Client: The target is an SDR family oxidoreductase from Paenibacillus, and the binder is a nanobody.
Target sequence: MAFERFGRIDVLINGATYGAGYGKLGTVAAMSDEDWFKGVDGAAGTAFRCIREVLPYFEQGGGGSIVNFASMYGSVSPDPRIYGDSGANNPVNYGAGKAAVIQLTKYCAGHLSDKNIRVNCVSPGPFPNPAVQTDGAFLGELSRKTMLGRPGRAEELVGPVLLLASPASSYMTGANIVVDGGWTAW
Starting nanobody, with both chains numbered sequentially from their first residue: DVQLVESGGGSVQAGGSLRLSCAASGRISSLNLVAWFRQAPGKEREFVVAIIIADGSTSYADSVKGRFTISVDNAKDTVYLQMNSLKPEDTAVYYCAAFRINLDNYDVRFYWGLGTQVTVSS

Predicted starting complex, target first:
Amino acid sequence: MAFERFGRIDVLINGATYGAGYGKLGTVAAMSDEDWFKGVDGAAGTAFRCIREVLPYFEQGGGGSIVNFASMYGSVSPDPRIYGDSGANNPVNYGAGKAAVIQLTKYCAGHLSDKNIRVNCVSPGPFPNPAVQTDGAFLGELSRKTMLGRPGRAEELVGPVLLLASPASSYMTGANIVVDGGWTAW
Amino acid sequence: DVQLVESGGGSVQAGGSLRLSCAASGRISSLNLVAWFRQAPGKEREFVVAIIIADGSTSYADSVKGRFTISVDNAKDTVYLQMNSLKPEDTAVYYCAAFRINLDNYDVRFYWGLGTQVTVSS
């Protein structure tokens, strides 16, 4: 859990996710109930708990801004064809958990607005970590699915997060800011 | 955990120059972005300038373009803000901030300095 102060603006950023069911056990046919629950709760449950814990501090401070990290896969299905013959797949619980974060964002935005608390999320597209960046074939598939023809770089998430954390977004609450190079807009 | 320490603030007459420093306690290359913000009395904190550490690209607020320059010394883990042609409107506390995203879990860390006062008199 990351709890950050932004000058006089109290900001909570919920980005952590607890992975469960990755690899061959992450398929619809093979995922256990335990792994399903851990992956869904690791995203939405974690965000919920962090929001609940920060509320007294935001209320005492007269408001705040909450930024959740969802995913494009909370809104659209992963395309299994991007993995070719590798045997990899995006696990079945990931998108379900991230879709729950999107709805949790809307719920909290509505129910915390009278406390001067804004709640928004960012939905990143393909932002491969350094290990994935060595896989040229997979990067090619990710790039092809975007309108911009490339994956995103970590620094390209900074602007959207700073916008949502600052007074520049004072009329934004309940929003899902898509940062995916056009992946979900075709 | 990264700590940011600003220095170089002070008083100067309009038209003068100051150079602010932001020293990072860890490797500055581990950060995605370093930025300067400022806050004048009775006003909200506003963006001044940012630099993306990976490629050196910069973004300046319109009010400071052409007068302020941000730079990085990776060997000293320090970011500088050269402020030229200073105006009374530039009077504020200047804060260094840094931003890091861990892409494995989208853990996002903001780091703030305590600020350094810049006063520009007419």

Consultant: Every structure and outcome discussed here is computed: "better" and "worse" come from predicted interface scores, not from measured affinities.

Client: Take N105 in CDR3 first. What does the substitution N105K do to the starting sequence?

Consultant: Predicted binding is reduced, so the starting design remains the parent sequence. N105 only grazes the target, at G15, A16 and T17. With K105 the model no longer settles on a reliable placement, so there are no new contacts to read. A longer, charged side chain may be harder to accommodate beside these small residues, though such sparse contacts make that a tentative reading.

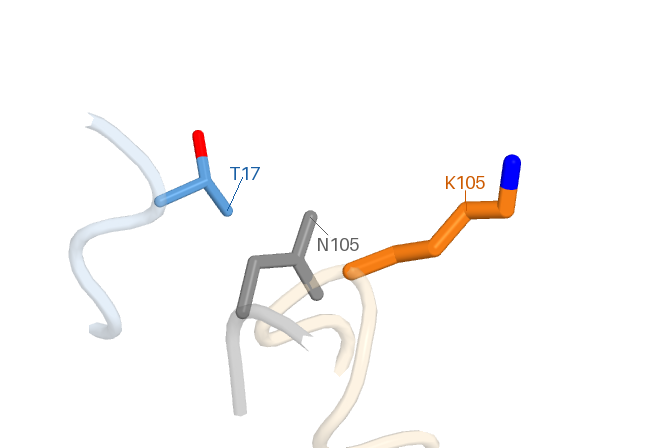
Close-up of N105K, with the old side chain in gray, the new one in orange and target residue T17 in blue. Only one of the repeated predictions is pictured each time, with dashes for its possible hydrogen bonds; a bond that most other predictions lack is treated as absent in the text.

Client: Further along CDR3 is F110. How does F110K fare?

Consultant: It is predicted to be strongly damaging, and the parent sequence stays unchanged. F110 sits in a greasy pocket formed by the target's F6, I13, V161 and L162. The variant has no trustworthy pose. The likely reason is that lysine brings a positive charge to a place lined with nonpolar side chains, which offer it nothing in return.

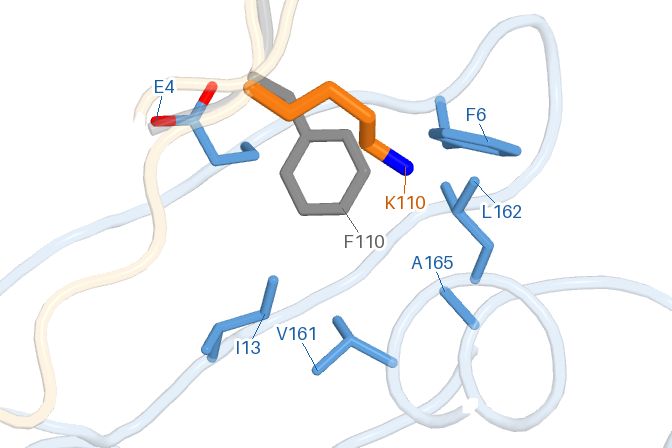
Close-up of F110K laid onto the earlier design's pose, with target residues E4, F6, I13, V161, L162 and A165.

Client: Y106 is also in CDR3, against G15, F69, P124 and L157 of the target. What about Y106W?

Consultant: The modelled interaction gets stronger, and Y106W is carried forward into the parent sequence. W106 keeps the contacts with F69, P124 and L157, gives up G15 and adds F127. Tryptophan's larger aromatic surface probably suits this mostly nonpolar, partly aromatic patch better than tyrosine does.

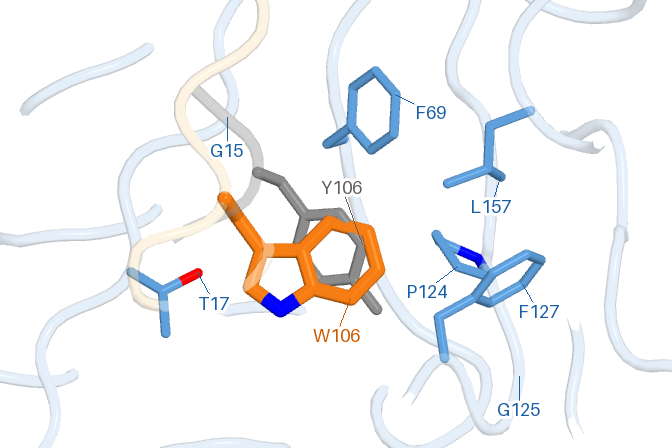
Close-up of Y106W, with target residues G15, T17, F69, P124, G125, F127 and L157.

Client: Now two substitutions together: A54K in CDR2, and W106R at the position just discussed. What is the result?

Consultant: The variant is far inferior by the score, and neither change is kept. A54 has no steady contact with the target, whereas W106 lies against F69, P124, F127 and L157. The variant gives no dependable pose. Swapping a broad aromatic ring for a charged arginine on that patch is the more plausible source of the predicted loss, but the pair was modelled together, so the blame can't be assigned with certainty.

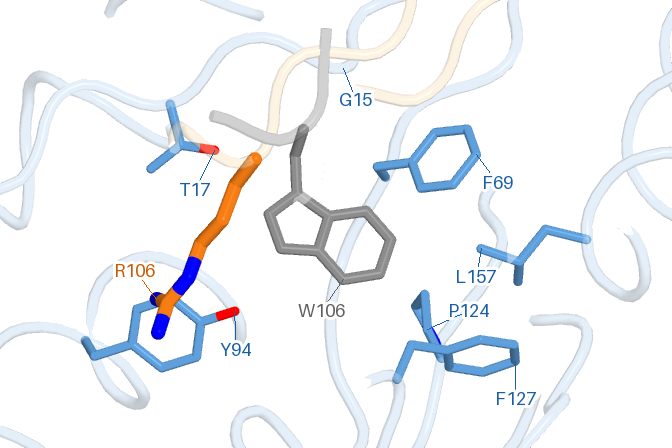
Close-up of W106R, with target residues G15, T17, F69, Y94, P124, F127 and L157.

Client: Suppose position 106 goes back to tyrosine while its neighbour changes too: W106Y with V108W. V108 touches I13 and F69.

Consultant: A large predicted loss, so the parent sequence keeps W106 and V108. The model can't place this variant with confidence. Tyrosine at 106 was already the weaker choice when compared alone, but the drop here is larger than that comparison would suggest. The much bulkier tryptophan may not fit where valine sat, although this pair doesn't prove it.

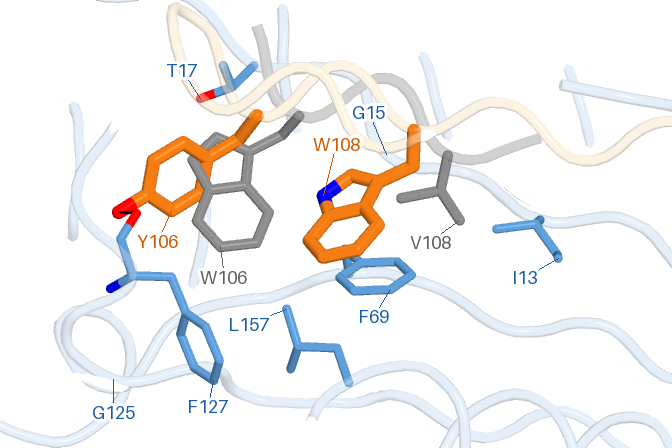
Close-up of W106Y and V108W, with target residues I13, G15, T17, F69, G125, F127 and L157.

Client: And I52E in CDR2 combined with N105L in CDR3?

Consultant: Predicted binding is greatly reduced, and the parent sequence stands. I52 rests against the target's E155, while N105 only brushes G15 and T17. No reliable pose emerges for the variant. I52E puts one acid next to another, and that repulsion is a reasonable suspect; N105L may contribute as well, since nothing here separates the two.

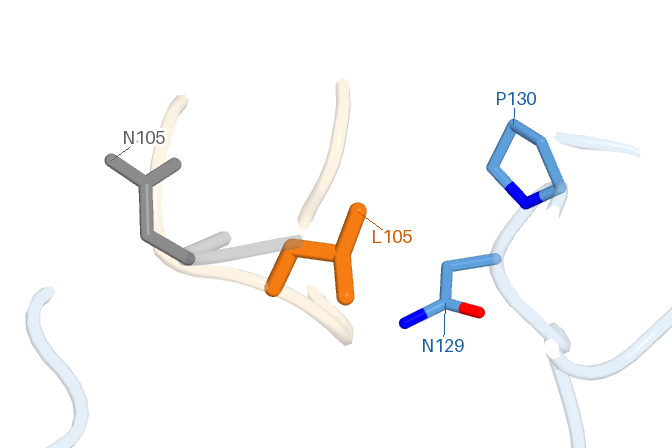
Close-up of N105L laid onto the earlier design's pose, with target residues N129 and P130.

Client: L33 in CDR1 touches V158. What happens with L33I, which keeps the same atoms but moves the branch?

Consultant: It is inferior by the score, so L33 stays. I33 still meets V158 and even picks up E155, while the nanobody shifts on the target. The contacts listed don't explain the loss. Isoleucine is as nonpolar as leucine, so the difference probably lies in shape.

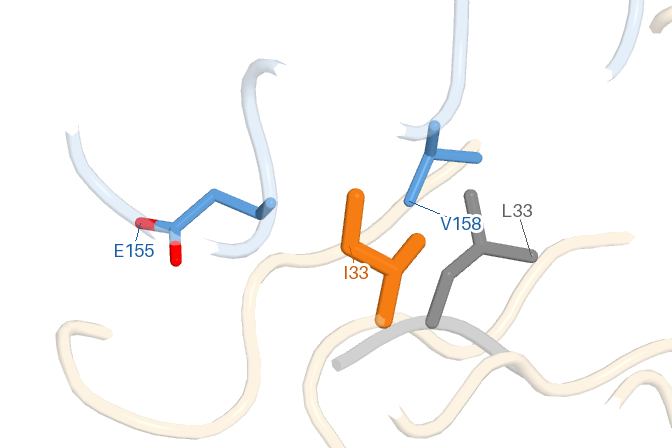
Close-up of L33I, with target residues E155 and V158.

Client: I101 in CDR3 sits against the target's A154. Is I101T acceptable?

Consultant: No, it is predicted to be highly damaging, and I101 is retained. The variant loses any confident placement. Threonine is smaller and carries a hydroxyl group, so it probably gives up nonpolar contact that isoleucine supplies. As a single substitution, it ties the predicted loss to this position.

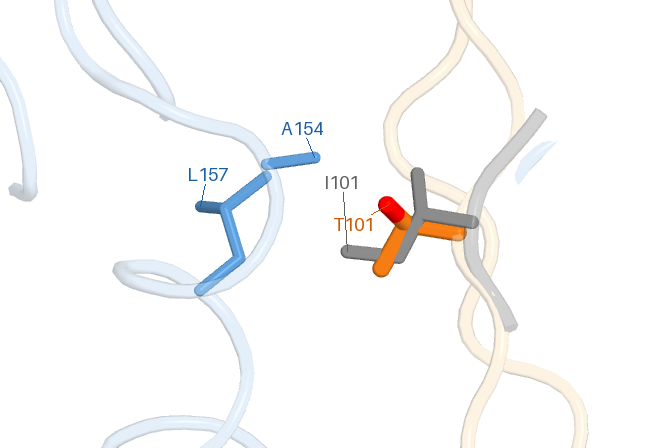
Close-up of I101T laid onto the earlier design's pose, with target residues A154 and L157.

Client: Consider two lysines at once, N32K in CDR1 and N105K in CDR3. N32 lies near A154 and E155.

Consultant: The modelled interaction gets much weaker, and the parent sequence is unchanged. On paper, K32 could attract the acidic E155, yet the model finds no stable arrangement showing that. N105K was already unfavourable alone in the starting design, so it may account for part of the drop; the share due to N32K can't be isolated.

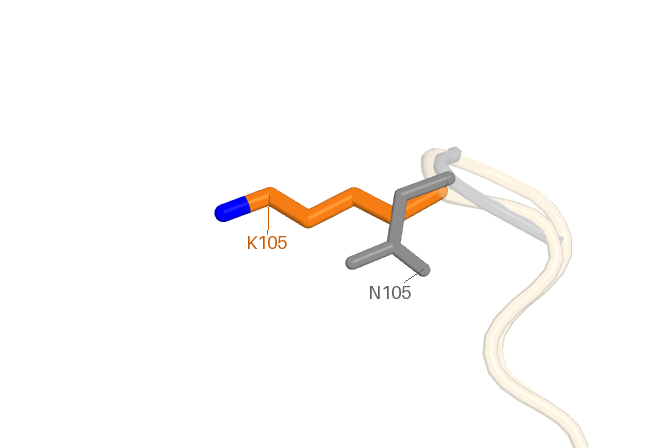
Close-up of N105K, with no target residue near enough to be drawn.

Client: What about F99I together with N105T, both in CDR3? F99 contacts V158 and V161.

Consultant: Predicted binding is greatly improved, and both substitutions join the parent sequence. I99 keeps V158 and V161 and adds L162, while T105 still only skims the target, at A16 and T17. The nanobody also shifts, bringing L33 onto L162, F37 onto S166 and F110 onto A165. A compact aliphatic side chain may nestle better among these aliphatic residues than a flat phenyl ring, but the gain belongs to the pair.

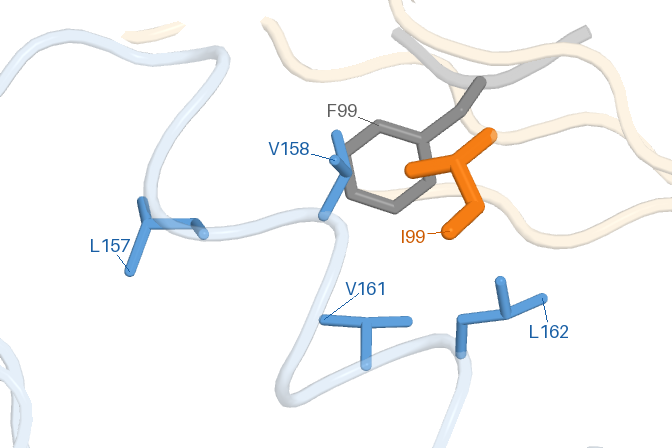
Close-up of F99I, with target residues L157, V158, V161 and L162.

Client: With those in place, try N32Q in CDR1 and Y111D near the end of CDR3, where Y111 touches F6.

Consultant: The pair brings a predicted loss, so neither is adopted. Q32 makes firmer contact with A154 and E155 than N32 did, but D111 has no lasting contact with the target. The pose moves, and L33 loses L162, F37 loses S166 and E44 loses P167. Giving up an aromatic contact with F6 for a small charged side chain could contribute, but the model doesn't separate it from N32Q.

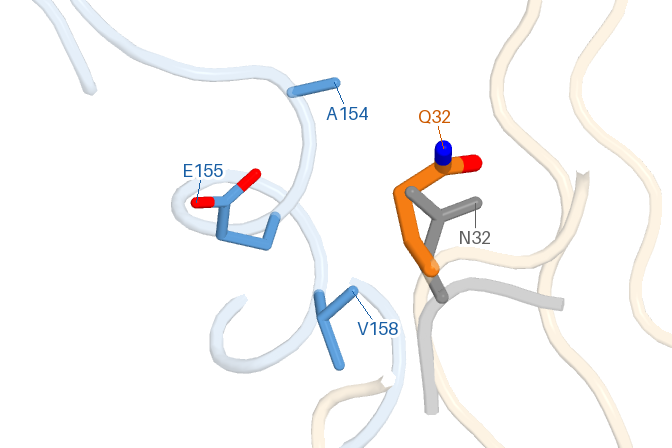
Close-up of N32Q, with target residues A154, E155 and V158.

Client: And N32L on its own?

Consultant: It is predicted to be severely damaging, and N32 remains. This is a useful warning about counting contacts: L32 sits more firmly on A154, E155 and V158 than asparagine does, yet the score falls sharply. Elsewhere, I101 loses A154, F110 loses L162, and the binder's D55 comes close to E155, which has the same charge. A likely factor is that leucine has no polar group to offer the charged E155.

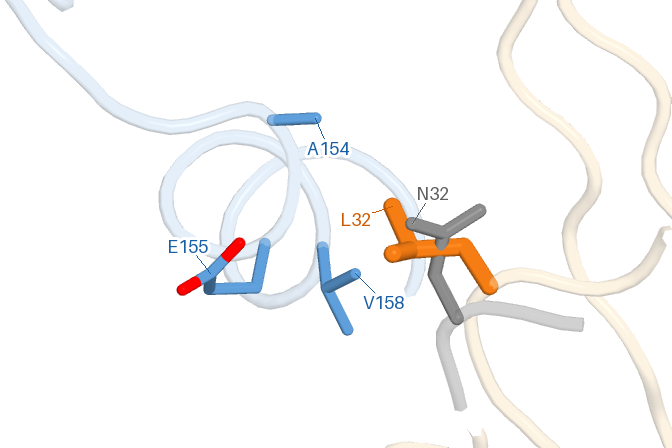
Close-up of N32L, with target residues A154, E155 and V158.

Client: How about L103R with F110Y, both in CDR3? L103 meets F127 and A154; F110 now meets V11, I13, L162 and A165.

Consultant: A large predicted loss; the parent sequence keeps both residues. The model has no confident pose to offer. Both changes add polarity where the target is mainly nonpolar, and arginine adds a full charge as well, so either or both could be responsible.

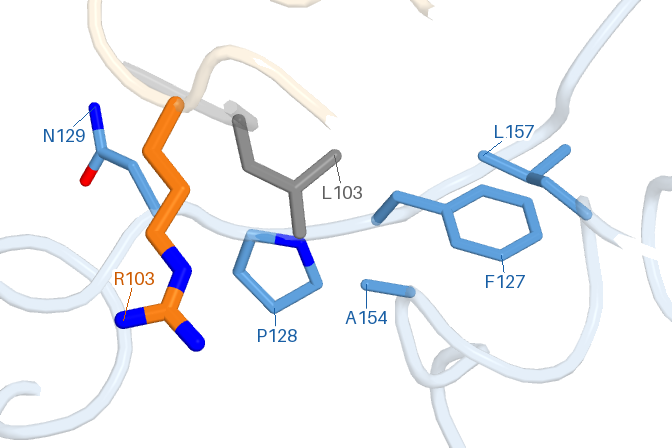
Close-up of L103R laid onto the earlier design's pose, with target residues F127, P128, N129, A154 and L157.

Client: A54K comes up again, this time with Y111R. A54 now grazes E155, and Y111 touches F6.

Consultant: The variant is superior by the score, and both substitutions are carried forward. K54 makes fuller contact with E155, where opposite charges probably help. R111 loses the contact with F6 and finds no steady replacement, so the contacts offer no reason to credit it. Still, the improvement was predicted for the two together.

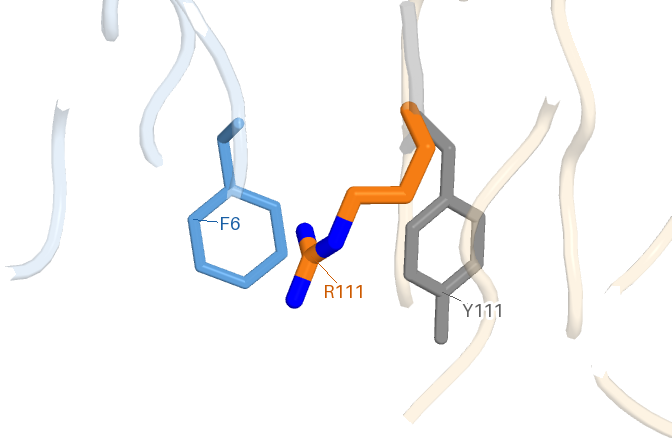
Close-up of Y111R, with target residue F6.

Client: What do D104S and F110Y do, both in CDR3? D104 lightly touches N129 and P130.

Consultant: Predicted binding is sharply reduced, and neither change is accepted. S104 touches the same two residues just as lightly. Y110 keeps V11, I13 and A165 and even reaches L162. The losses appear elsewhere: F37 leaves L162 and S166, and R45 leaves P167. Tyrosine's extra hydroxyl may sit poorly among nonpolar neighbours, but D104S could matter too.

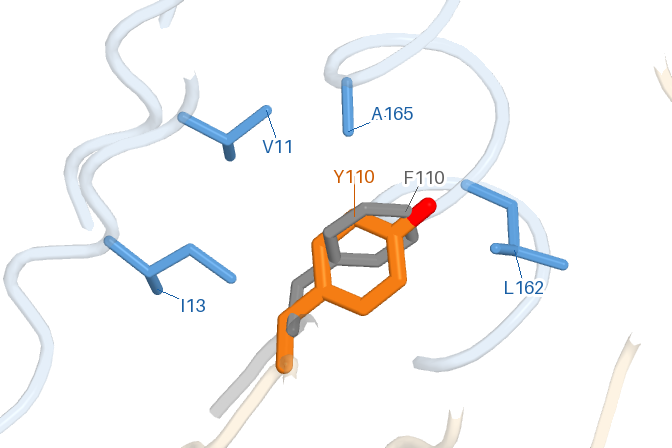
Close-up of F110Y, with target residues V11, I13, L162 and A165.

Client: Which design is the overall best, then?

Consultant: It is the parent sequence carrying A54K, F99I, N105T, Y106W and Y111R, and its predicted binding is far better than that of the starting design.
Best design: DVQLVESGGGSVQAGGSLRLSCAASGRISSLNLVAWFRQAPGKEREFVVAIIIKDGSTSYADSVKGRFTISVDNAKDTVYLQMNSLKPEDTAVYYCAAIRINLDTWDVRFRWGLGTQVTVSS

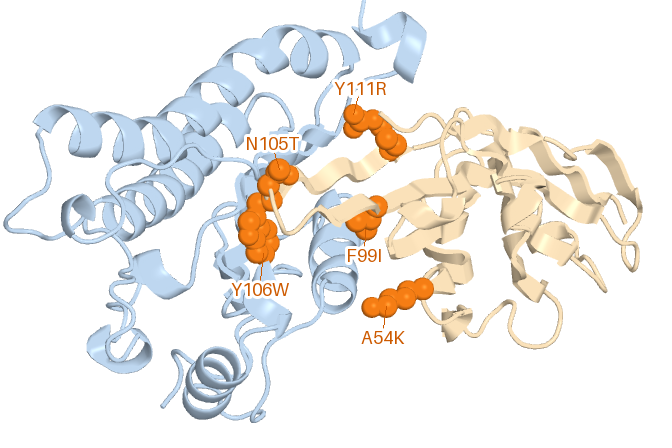
The whole final complex, with the target in pale blue, the binder in pale orange and the side chains that differ from the start as orange spheres.

Client: What does this target want from a binder?

Consultant: Above all, the predictions favor a well-fitted nonpolar CDR3. Position 106 wants a large aromatic: tryptophan outscores tyrosine against F69, P124, F127 and L157, and arginine appears only in a losing pair. Position 110 favors phenylalanine in the pocket around V11, I13 and A165. Lysine there is costly by itself, and tyrosine appears only in two losing pairs.

Position 101 favors isoleucine near A154 and L157, since threonine alone brings a large predicted loss. Isoleucine at 99 suits V158, V161 and L162, though its gain came together with N105T. Leucine at 103 and valine at 108 are best kept; arginine at 103 and tryptophan at 108 were each tried only in losing pairs. In CDR1, leucine at 33 is preferred to isoleucine, so shape matters as well as greasiness.

Around the target's E155, the chemistry changes. N32 forms a hydrogen bond with it in the final model, and replacing N32 with leucine is clearly unfavourable. Glutamine and lysine at 32 appear only in losing pairs. K54 offers E155 an opposite charge, though its gain was shared with Y111R. Isoleucine at 52 also rests on E155, and an acid there is a poor prospect, with the doubt that I52E was tested alongside N105L.

Position 105 lies at the margin: threonine is in the best design, lysine alone is unfavourable, and leucine was tried only in a losing pair. Arginine at 111 is acceptable within an improved pair, but it has no clear contact of its own.

So the predictions favor filling the nonpolar pockets with side chains of the right shape, placing polar or positive groups beside E155, and keeping charges out of the greasy core. They also caution against judging a substitution by its contacts alone: N32L gained contact and still scored far worse.